The target is the HTH araC/xylS-type domain-containing protein from Syntrophomonas wolfei.

Target sequence: MHILQFICEHNGEVSIANLEIETGFSARHLQRIFRNCVGIGPKLYCRIVRFRRAYKEILVGQDLTAIAHNRGFSDQSYFCREFKELSGFTPSEFRHLFLMSVFFKTSPI

Starting binder sequence: MDVEEQLKALKEIYKRNEKALEDAKDEIEEVLKEIEELIEIIEKSSSEEEKKEARMRAIYLLVALFDEIEKKLQ

Folding the sequences together gives this model.
């Protein structure tokens, strides 16, 4: 569980090599531990954490170039590609649809 | 990876951590079911607007539920 906190503290910008150094376990062993204790692999977990952070920053209106830079992305194109892969929308598309949509403001969650 | 793969990941995390999430079991399972219904709309609807709205809501629910589960596991 300390591994999950480490990943969250780094906004999902953690490599398998970083986890090996932090924990002392091999990549293969880390994969097994993650699947048994968390339910999914560490690489997938990190991708989801990165997506959730980007999602929240987009909703608060943060500059899309700044979001990419703050997350360790030097290239807005890579950020946009990853976000679209997980959501089906570019960051710009998503922000526009969210601002136009009453649906999210009236949802029962 | 898309919303369907994220749902699958969330289900695996939930399945592995059921004891820790027992107090919120009914709420989590209800939200998971709603996401499944939204994915059916995304896949089957003939309306582009209906698909977009379903995808937006599915993403919202996925993010909200993932946050809630992560908090309970820490």
């Amino acid at each position: 569980m300390h591994i999950l906190q480490f990943i969250c503290e780094h906004n999902g910008e953690v490599s398998i090599a970083n986890l090996e150094i932090e924990t002392g376990f091999s990549a293969r062993h880390l994969q097994r531990i993650f699947r048994n204790c968390v339910g999914i692999g560490p690489k997938l977990y990190c991708r989801i954490v990165r997506f959730r952070r980007a999602y929240k920053e987009i909703l608060v209106g943060q500059d899309l170039t700044a979001i990419a830079h703050n997350r360790g992305f030097s290239d807005q194109s890579y950020f946009c590609r990853e976000f679209k892969e997980l959501s089906g929308f570019t960051p710009s598309e998503f922000r526009h649809l969210f601002l136009m949509s009453v649906f999210f403001k009236t949802s029962p969650i | 990876m898309d919303v369907e793969e994220q749902l699958k990941a969330l289900k695996e995390i939930y399945k592995r951590n059921e004891k820790a999430l027992e107090d919120a079991k009914d709420e989590i399972e209800e939200v998971l079911k709603e996401i499944e219904e939204l994915i059916e709309i995304i896949e089957k609807s003939s309306s582009e607007e209906e698909k977009k709205e379903a995808r937006m809501r599915a993403i919202y629910l996925l993010v909200a539920l993932f946050d809630e589960i992560e908090k309970k596991l820490q």

All structures and binding effects described here are predicted by computation, and none has been measured in the laboratory.

## Design 1: R16W+M56W

In the starting binder, R16 on helix 1 lies along target residues N36 to G39 and hydrogen-bonds to the N36 backbone. Binder M56 on helix 3 rests against target F89, F94, L97 and F98. Replacing both with tryptophan is predicted to be severely damaging, and no reliable binding pose emerges. A rigid indole may not fit where flexible methionine does, although either mutation could be responsible. The starting binder remains the current lead.

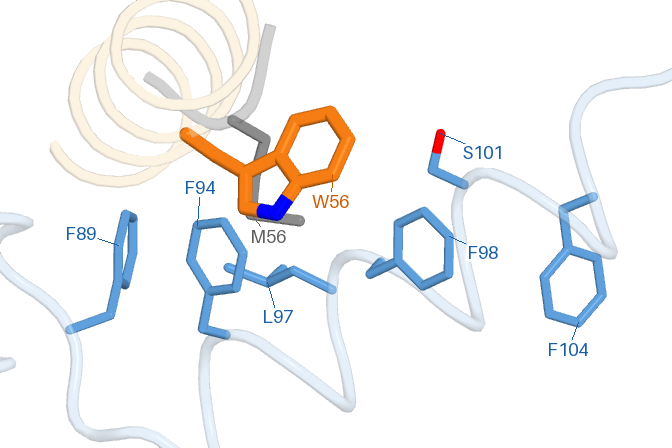
M56W beside target F89, F94, L97 and F98, with the old side chain in gray, the new one in orange and target residues in blue. These views use one predicted model apiece and draw its polar contacts as dashes; the description keeps to bonds found in a majority of the models.

## Design 2: R55E+I59V

Both mutations fall on binder helix 3, where R55 touches target F89 and I59 nestles among target F51, Y55, S87, F89 and F94. Computed binding goes down, so the pair is dropped. Binder E55 still meets target F89, but V59 no longer reaches it. The shorter valine probably underfills this aromatic site, though the charge reversal may also contribute.

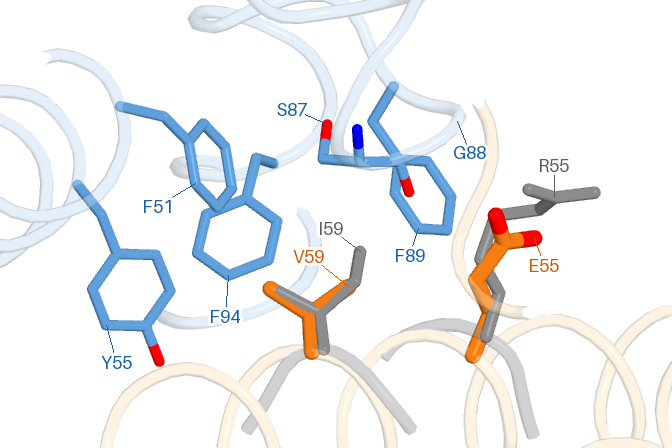
R55E and I59V with target F51, Y55, S87, F89 and F94.

## Design 3: L61M+D67Y

On binder helix 3, L61 makes no lasting contact with the target, whereas D67 forms salt bridges with target R52 and K56. Predicted binding is sharply reduced, with no dependable pose, and the current lead stands. Tyrosine cannot supply the negative charge that complements these two basic residues, making D67Y the likelier cause.

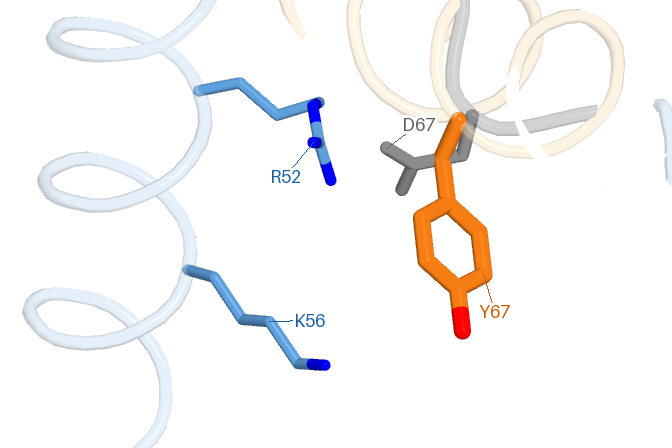
D67Y next to target R52 and K56.

## Design 4: E12P+F66H

Binder E12, within helix 1, contacts target G39, and binder F66 on helix 3 lies against target I48 and R52. The combination is predicted to be highly damaging and is discarded. The complex cannot be modelled with confidence, and both mutations are suspect: proline disrupts helical hydrogen bonding, while histidine offers target I48 a smaller, more polar ring.

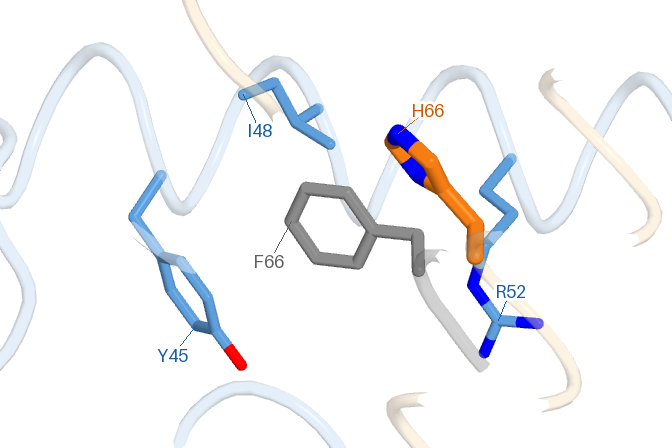
F66H with target Y45, I48 and R52.

## Design 5: E53A+E70D

E53 on binder helix 3 has no persistent target partner. Further along, binder E70 touches target C8, hydrogen-bonds to Y45 and forms a salt bridge with R52. Computed binding goes up, and this design becomes the current lead.

Binder D70 retains both polar interactions and now packs against target Y45 instead of C8, while A53 stays off the interface. The shorter acid may hold its charge in place with less flexibility, and alanine may stabilize the helix. Their contributions cannot be separated.

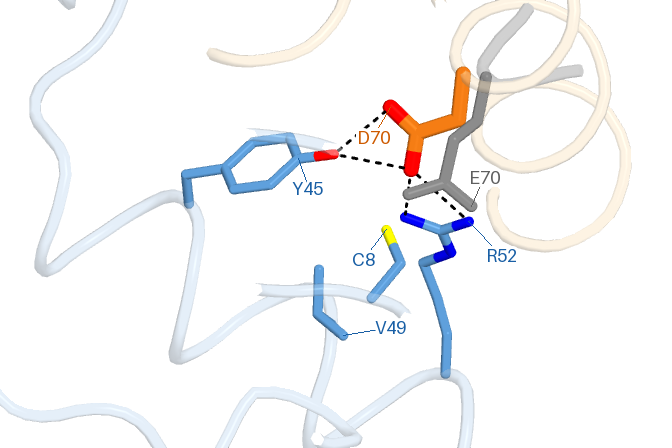
E70D among target C8, Y45, V49 and R52.

## Design 6: E12D+D67S

In the current lead, binder E12 only grazes target V38, G39 and I40, while binder D67 pairs with target R52 and K56. Predicted binding falls steeply, leaving no credible pose, and neither mutation is kept. Like tyrosine in design 3, serine removes the charge at position 67. Aspartate is also a poorer helix former than glutamate, so E12D may add to the loss.

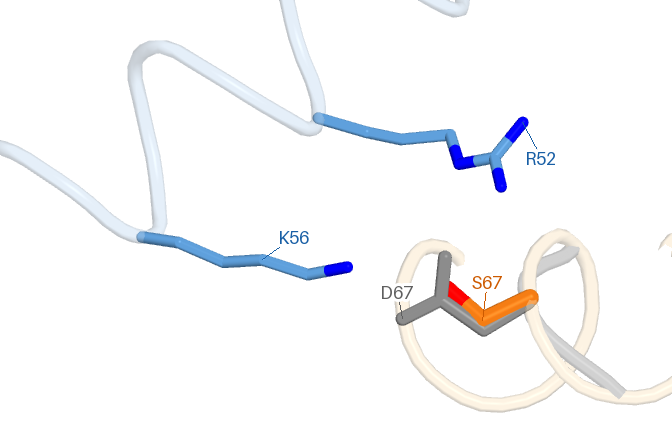
D67S, overlaid on the current lead's pose, with target R52 and K56.

## Design 7: D2Y+Q6K+V63L

Binder D2, in the N-terminal loop, brushes target E85 and L86. Binder Q6 on helix 1 contacts target F51 and L86 and hydrogen-bonds to the L86 backbone, and binder V63 on helix 3 meets target R52 and Y55. Together the mutations are predicted to be very damaging and are set aside. With no trustworthy pose, the cause is uncertain. Lysine may bring an unwelcome charge to a nonpolar patch, or leucine may crowd the space that valine fills.

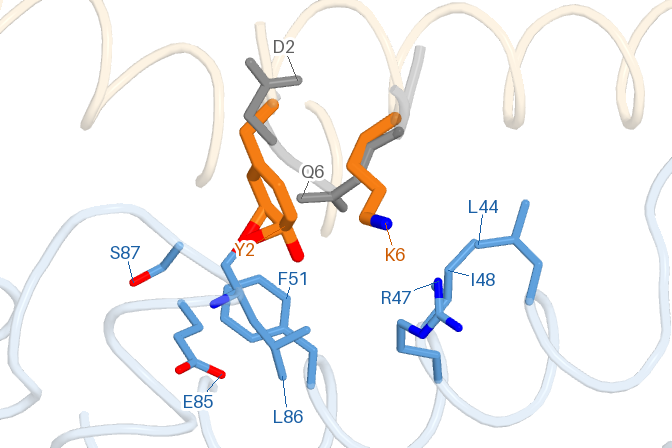
D2Y and Q6K near target F51, E85 and L86.

## Design 8: E12I+F66Y

These mutations replace binder E12, at the fringe of target V38 to I40, and binder F66, which leans on target I48 and R52. Predicted binding is reduced, and the current lead is retained.

Binder I12 packs against target G39 and I40, and Y66 keeps the same partners as phenylalanine. Elsewhere, binder N17 loses its hydrogen bond to the target V38 backbone, and binder R55 loses contact with target G88. Either the branched isoleucine or the added hydroxyl may shift the binder slightly.

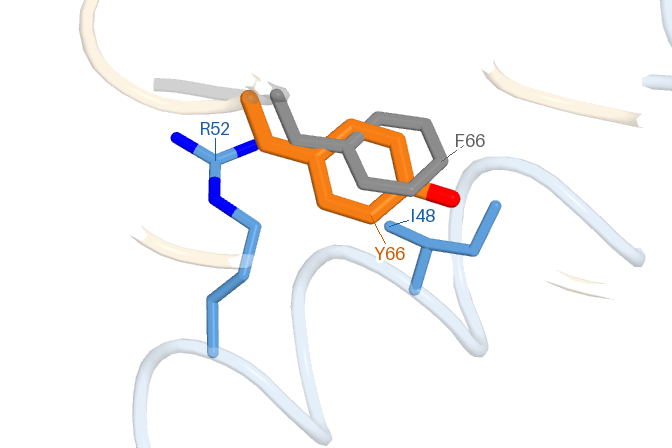
F66Y against target I48 and R52.

## Design 9: A9M+K52M

Binder A9 on helix 1 faces target I40, and binder K52 on helix 3 touches target F89. With methionine at both positions, computed binding goes down and the design is not adopted.

Binder M9 reaches target I40, L44 and I48, while M52 trades target F89 for L97. Despite a few gains elsewhere, binder Q6 loses target F51, binder I13 loses target I40, and the hydrogen bond from binder N17 disappears. The larger residue at position 9 may wedge helix 1 out of place.

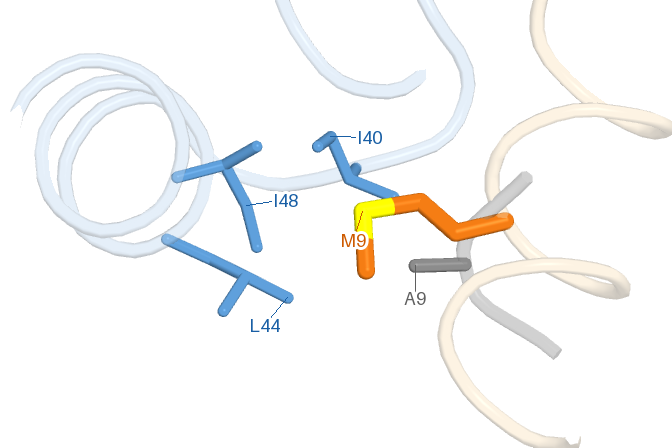
A9M with target I40, L44 and I48.

## Design 10: M1Q+R16K

At the binder's N-terminus, M1 contacts target L44 and L86 and shares a backbone hydrogen bond with L86. Binder R16 runs along target N36, V38 and G39. Predicted binding is essentially unchanged, so the current lead stays. Binder Q1 makes no stable target contact, whereas K16 preserves the contacts of arginine. The terminal methionine may therefore contribute little, unless the two effects cancel.

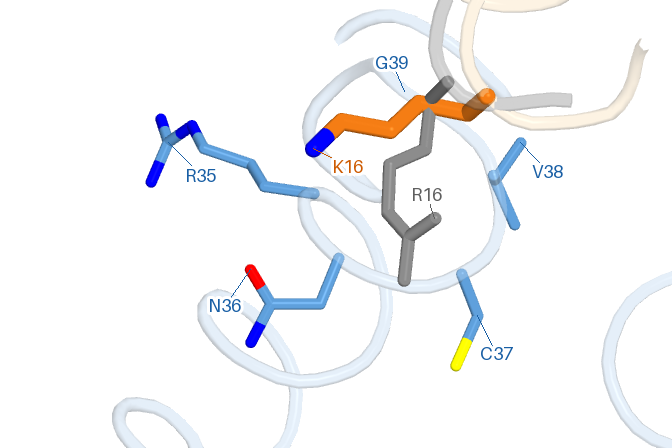
R16K along target residues R35 to G39.

## Design 11: M56Q+D67S

Binder M56 sits in the hydrophobic cluster of target F89, F94, L97 and F98, and binder D67 bridges target R52 and K56. Computed binding drops drastically, no convincing pose is found, and the pair is rejected. Glutamine resembles methionine in length, but its polar amide is probably costly to bury. Because D67S also features in the steep loss of design 6, M56Q cannot be judged alone.

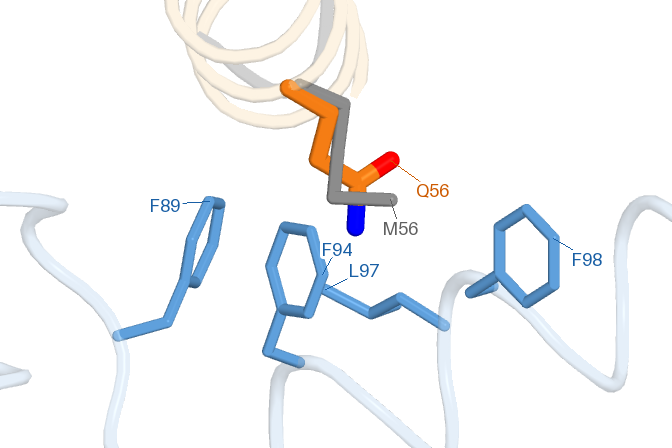
M56Q, superimposed on the current lead's pose, with target F89, F94, L97 and F98.

## Design 12: M1N+R55I

Here the residues replaced are binder M1, which contacts target L44 and L86, and binder R55, which lies against target G88 and F89. The result is predicted to be strongly damaging, with no well-defined pose, and is not carried forward. Since design 10 tolerates a similar amide at position 1, suspicion falls mainly on R55I. A short, branched side chain may follow the target loop less well than arginine.

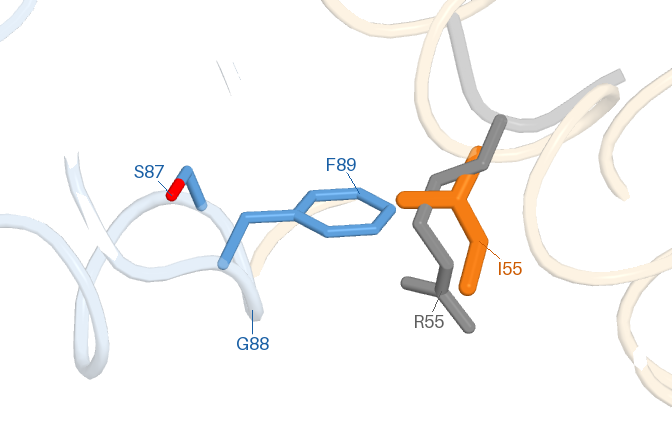
R55I beside target S87, G88 and F89.

## Design 13: Q6Y+E49G

Binder Q6 touches target F51 and L86 and donates a hydrogen bond to the L86 backbone. E49 on binder helix 3 has no regular target contact. This pair is predicted to be advantageous and becomes the current lead.

Binder Y6 gives up the hydrogen bond but packs against target I48, F51 and L86, while G49 remains out of contact. Helix 3 also adjusts: binder Y60 gains target F104 and S107, binder V63 exchanges target R52 for F51, and binder R55 leaves target G88. Better coverage of the nonpolar patch is a plausible explanation, though E49G may contribute indirectly.

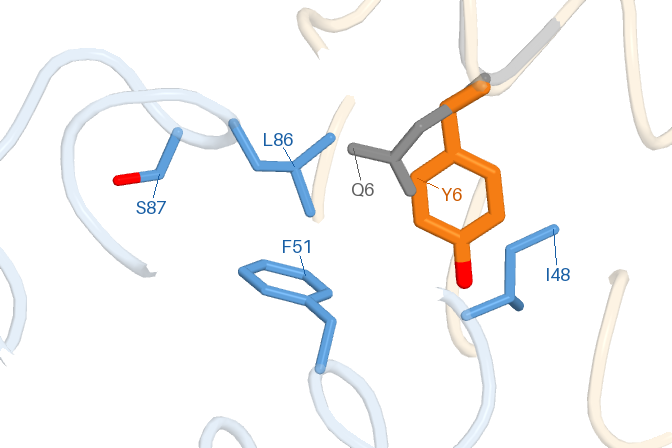
Q6Y with target I48, F51, L86 and S87.

## Design 14: D2S+Y6M+R16K

Binder D2 skims target E85 and L86, binder Y6 covers target I48, F51 and L86, and binder R16 contacts target N36, V38 and G39. Predicted binding is improved, and all three mutations enter the current lead.

Binder S2 and K16 keep their predecessors' contacts. Binder M6 holds target F51 and L86 but not I48, and binder A9 gains contact with target I40. Serine may relieve repulsion from target E85, and flexible methionine may let helix 1 settle closer. No single mutation can be credited.

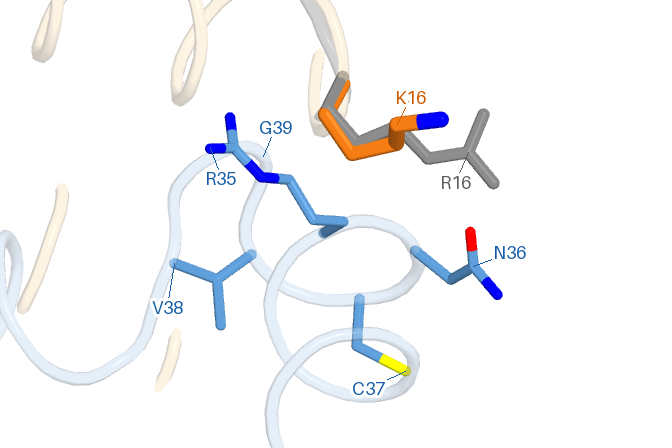
R16K with target N36, C37, V38 and G39.

## Design 15: K8D+I59L

K8 on binder helix 1 does not consistently touch the target, while binder I59 is enclosed by target F51, Y55, S87, F89 and F94. Computed binding goes down, leaving the current lead in place.

Binder L59 loses target Y55 and F94. Binder M1 gains a contact, but A9, F66 and L73 part from target L44, V49 and L4, respectively. As with valine in design 2, the site seems to prefer isoleucine's shape, although aspartate at position 8 could also weaken helix 1.

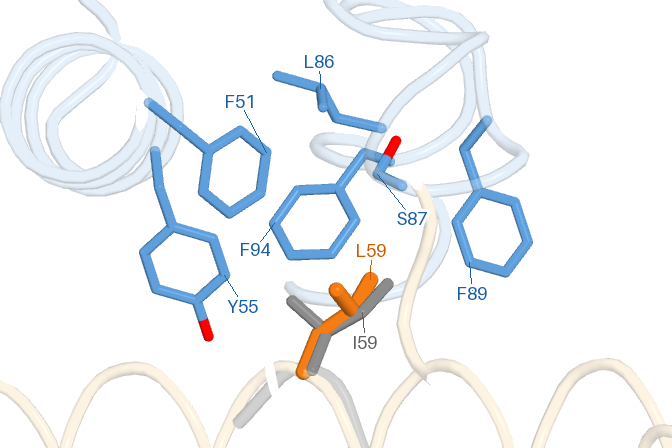
I59L among target F51, Y55, S87, F89 and F94.

## Design 16: F66L+I69V

In the current lead, binder F66 spans target Y45, I48, V49 and R52, and nearby binder I69 has no sustained target contact. Predicted binding is greatly reduced, and the mutations are dropped.

Binder L66 reaches only target I48, and V69 stays off the interface. A few contacts appear elsewhere, but binder M1 releases target L86 and binder R55 releases target F89. Leucine probably cannot cover the surface that the flat aromatic ring does.

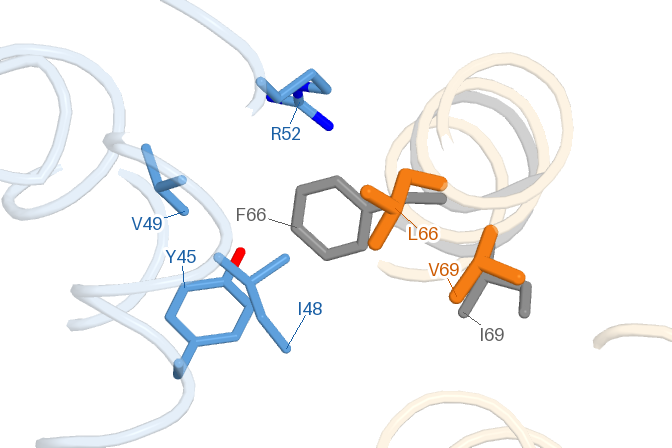
F66L and I69V with target Y45, I48, V49 and R52.

## Design 17: K8D+I59L+F66L

This design adds F66L to the mutations of design 15. Binder K8 has no steady partner, I59 fills the site around target F51 and F94, and F66 covers target Y45, I48, V49 and R52. The set is predicted to be severely damaging relative to the current lead and is not kept.

Binder L59 retains all of isoleucine's partners this time, so missing contacts alone cannot explain its effect. Binder L66 loses target Y45 and V49, binder D70 no longer packs on target Y45, and binder L73 and Q74 leave target L4. The deeper predicted loss than in design 15 points to F66L, which may loosen the end of helix 3.

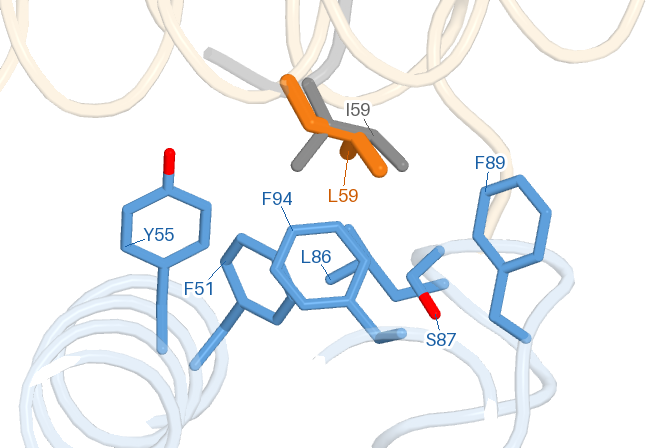
I59L with target F51, Y55, F89 and F94.

## What the predictions favor

Design 14 is the best overall, with predicted binding far above that of the starting binder and a confidently modelled interface. It carries D2S+Q6M+R16K+E49G+E53A+E70D.

Final binder sequence: MSVEEMLKALKEIYKKNEKALEDAKDEIEEVLKEIEELIEIIEKSSSEGEKKAARMRAIYLLVALFDEIDKKLQ

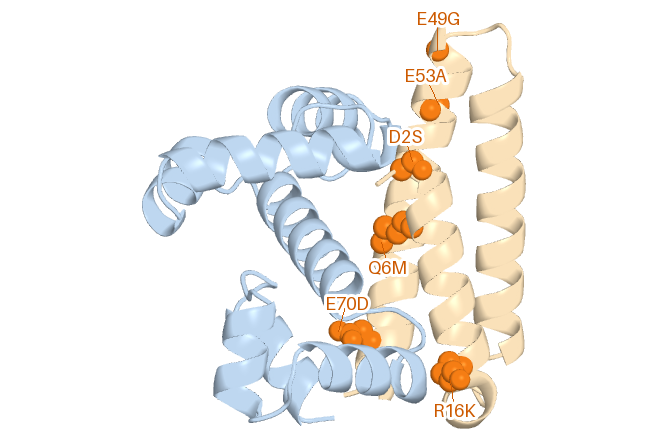
The final complex, with the target in pale blue, the binder in pale orange and side chains that differ from the start as orange spheres.

The predictions favor a binder whose helix 3 combines closely fitted hydrophobic residues with two acids. Binder M56 suits the cluster of target F89, F94, L97 and F98, I59 fits among target F51, Y55 and F94, and V63 adjoins target F51 and Y55. Binder F66 provides a nonpolar ring across target Y45, I48, V49 and R52. Binder D67 pairs with target R52 and K56, and D70 with target R52 and Y45.

On binder helix 1, they favor methionine or tyrosine at position 6 against target F51 and L86, and a small residue at position 9 against target I40. Lysine or arginine suits position 16 along target N36 to G39, with binder N17 hydrogen-bonding to the target V38 backbone.

The binder changes to avoid are removing the charge at position 67, replacing F66 or I59 even with similar residues, placing bulky or polar side chains at 56, and enlarging A9. Replacements of binder E12 and R55 also accompany predicted losses. Because every design combines mutations, most of these preferences remain inferences.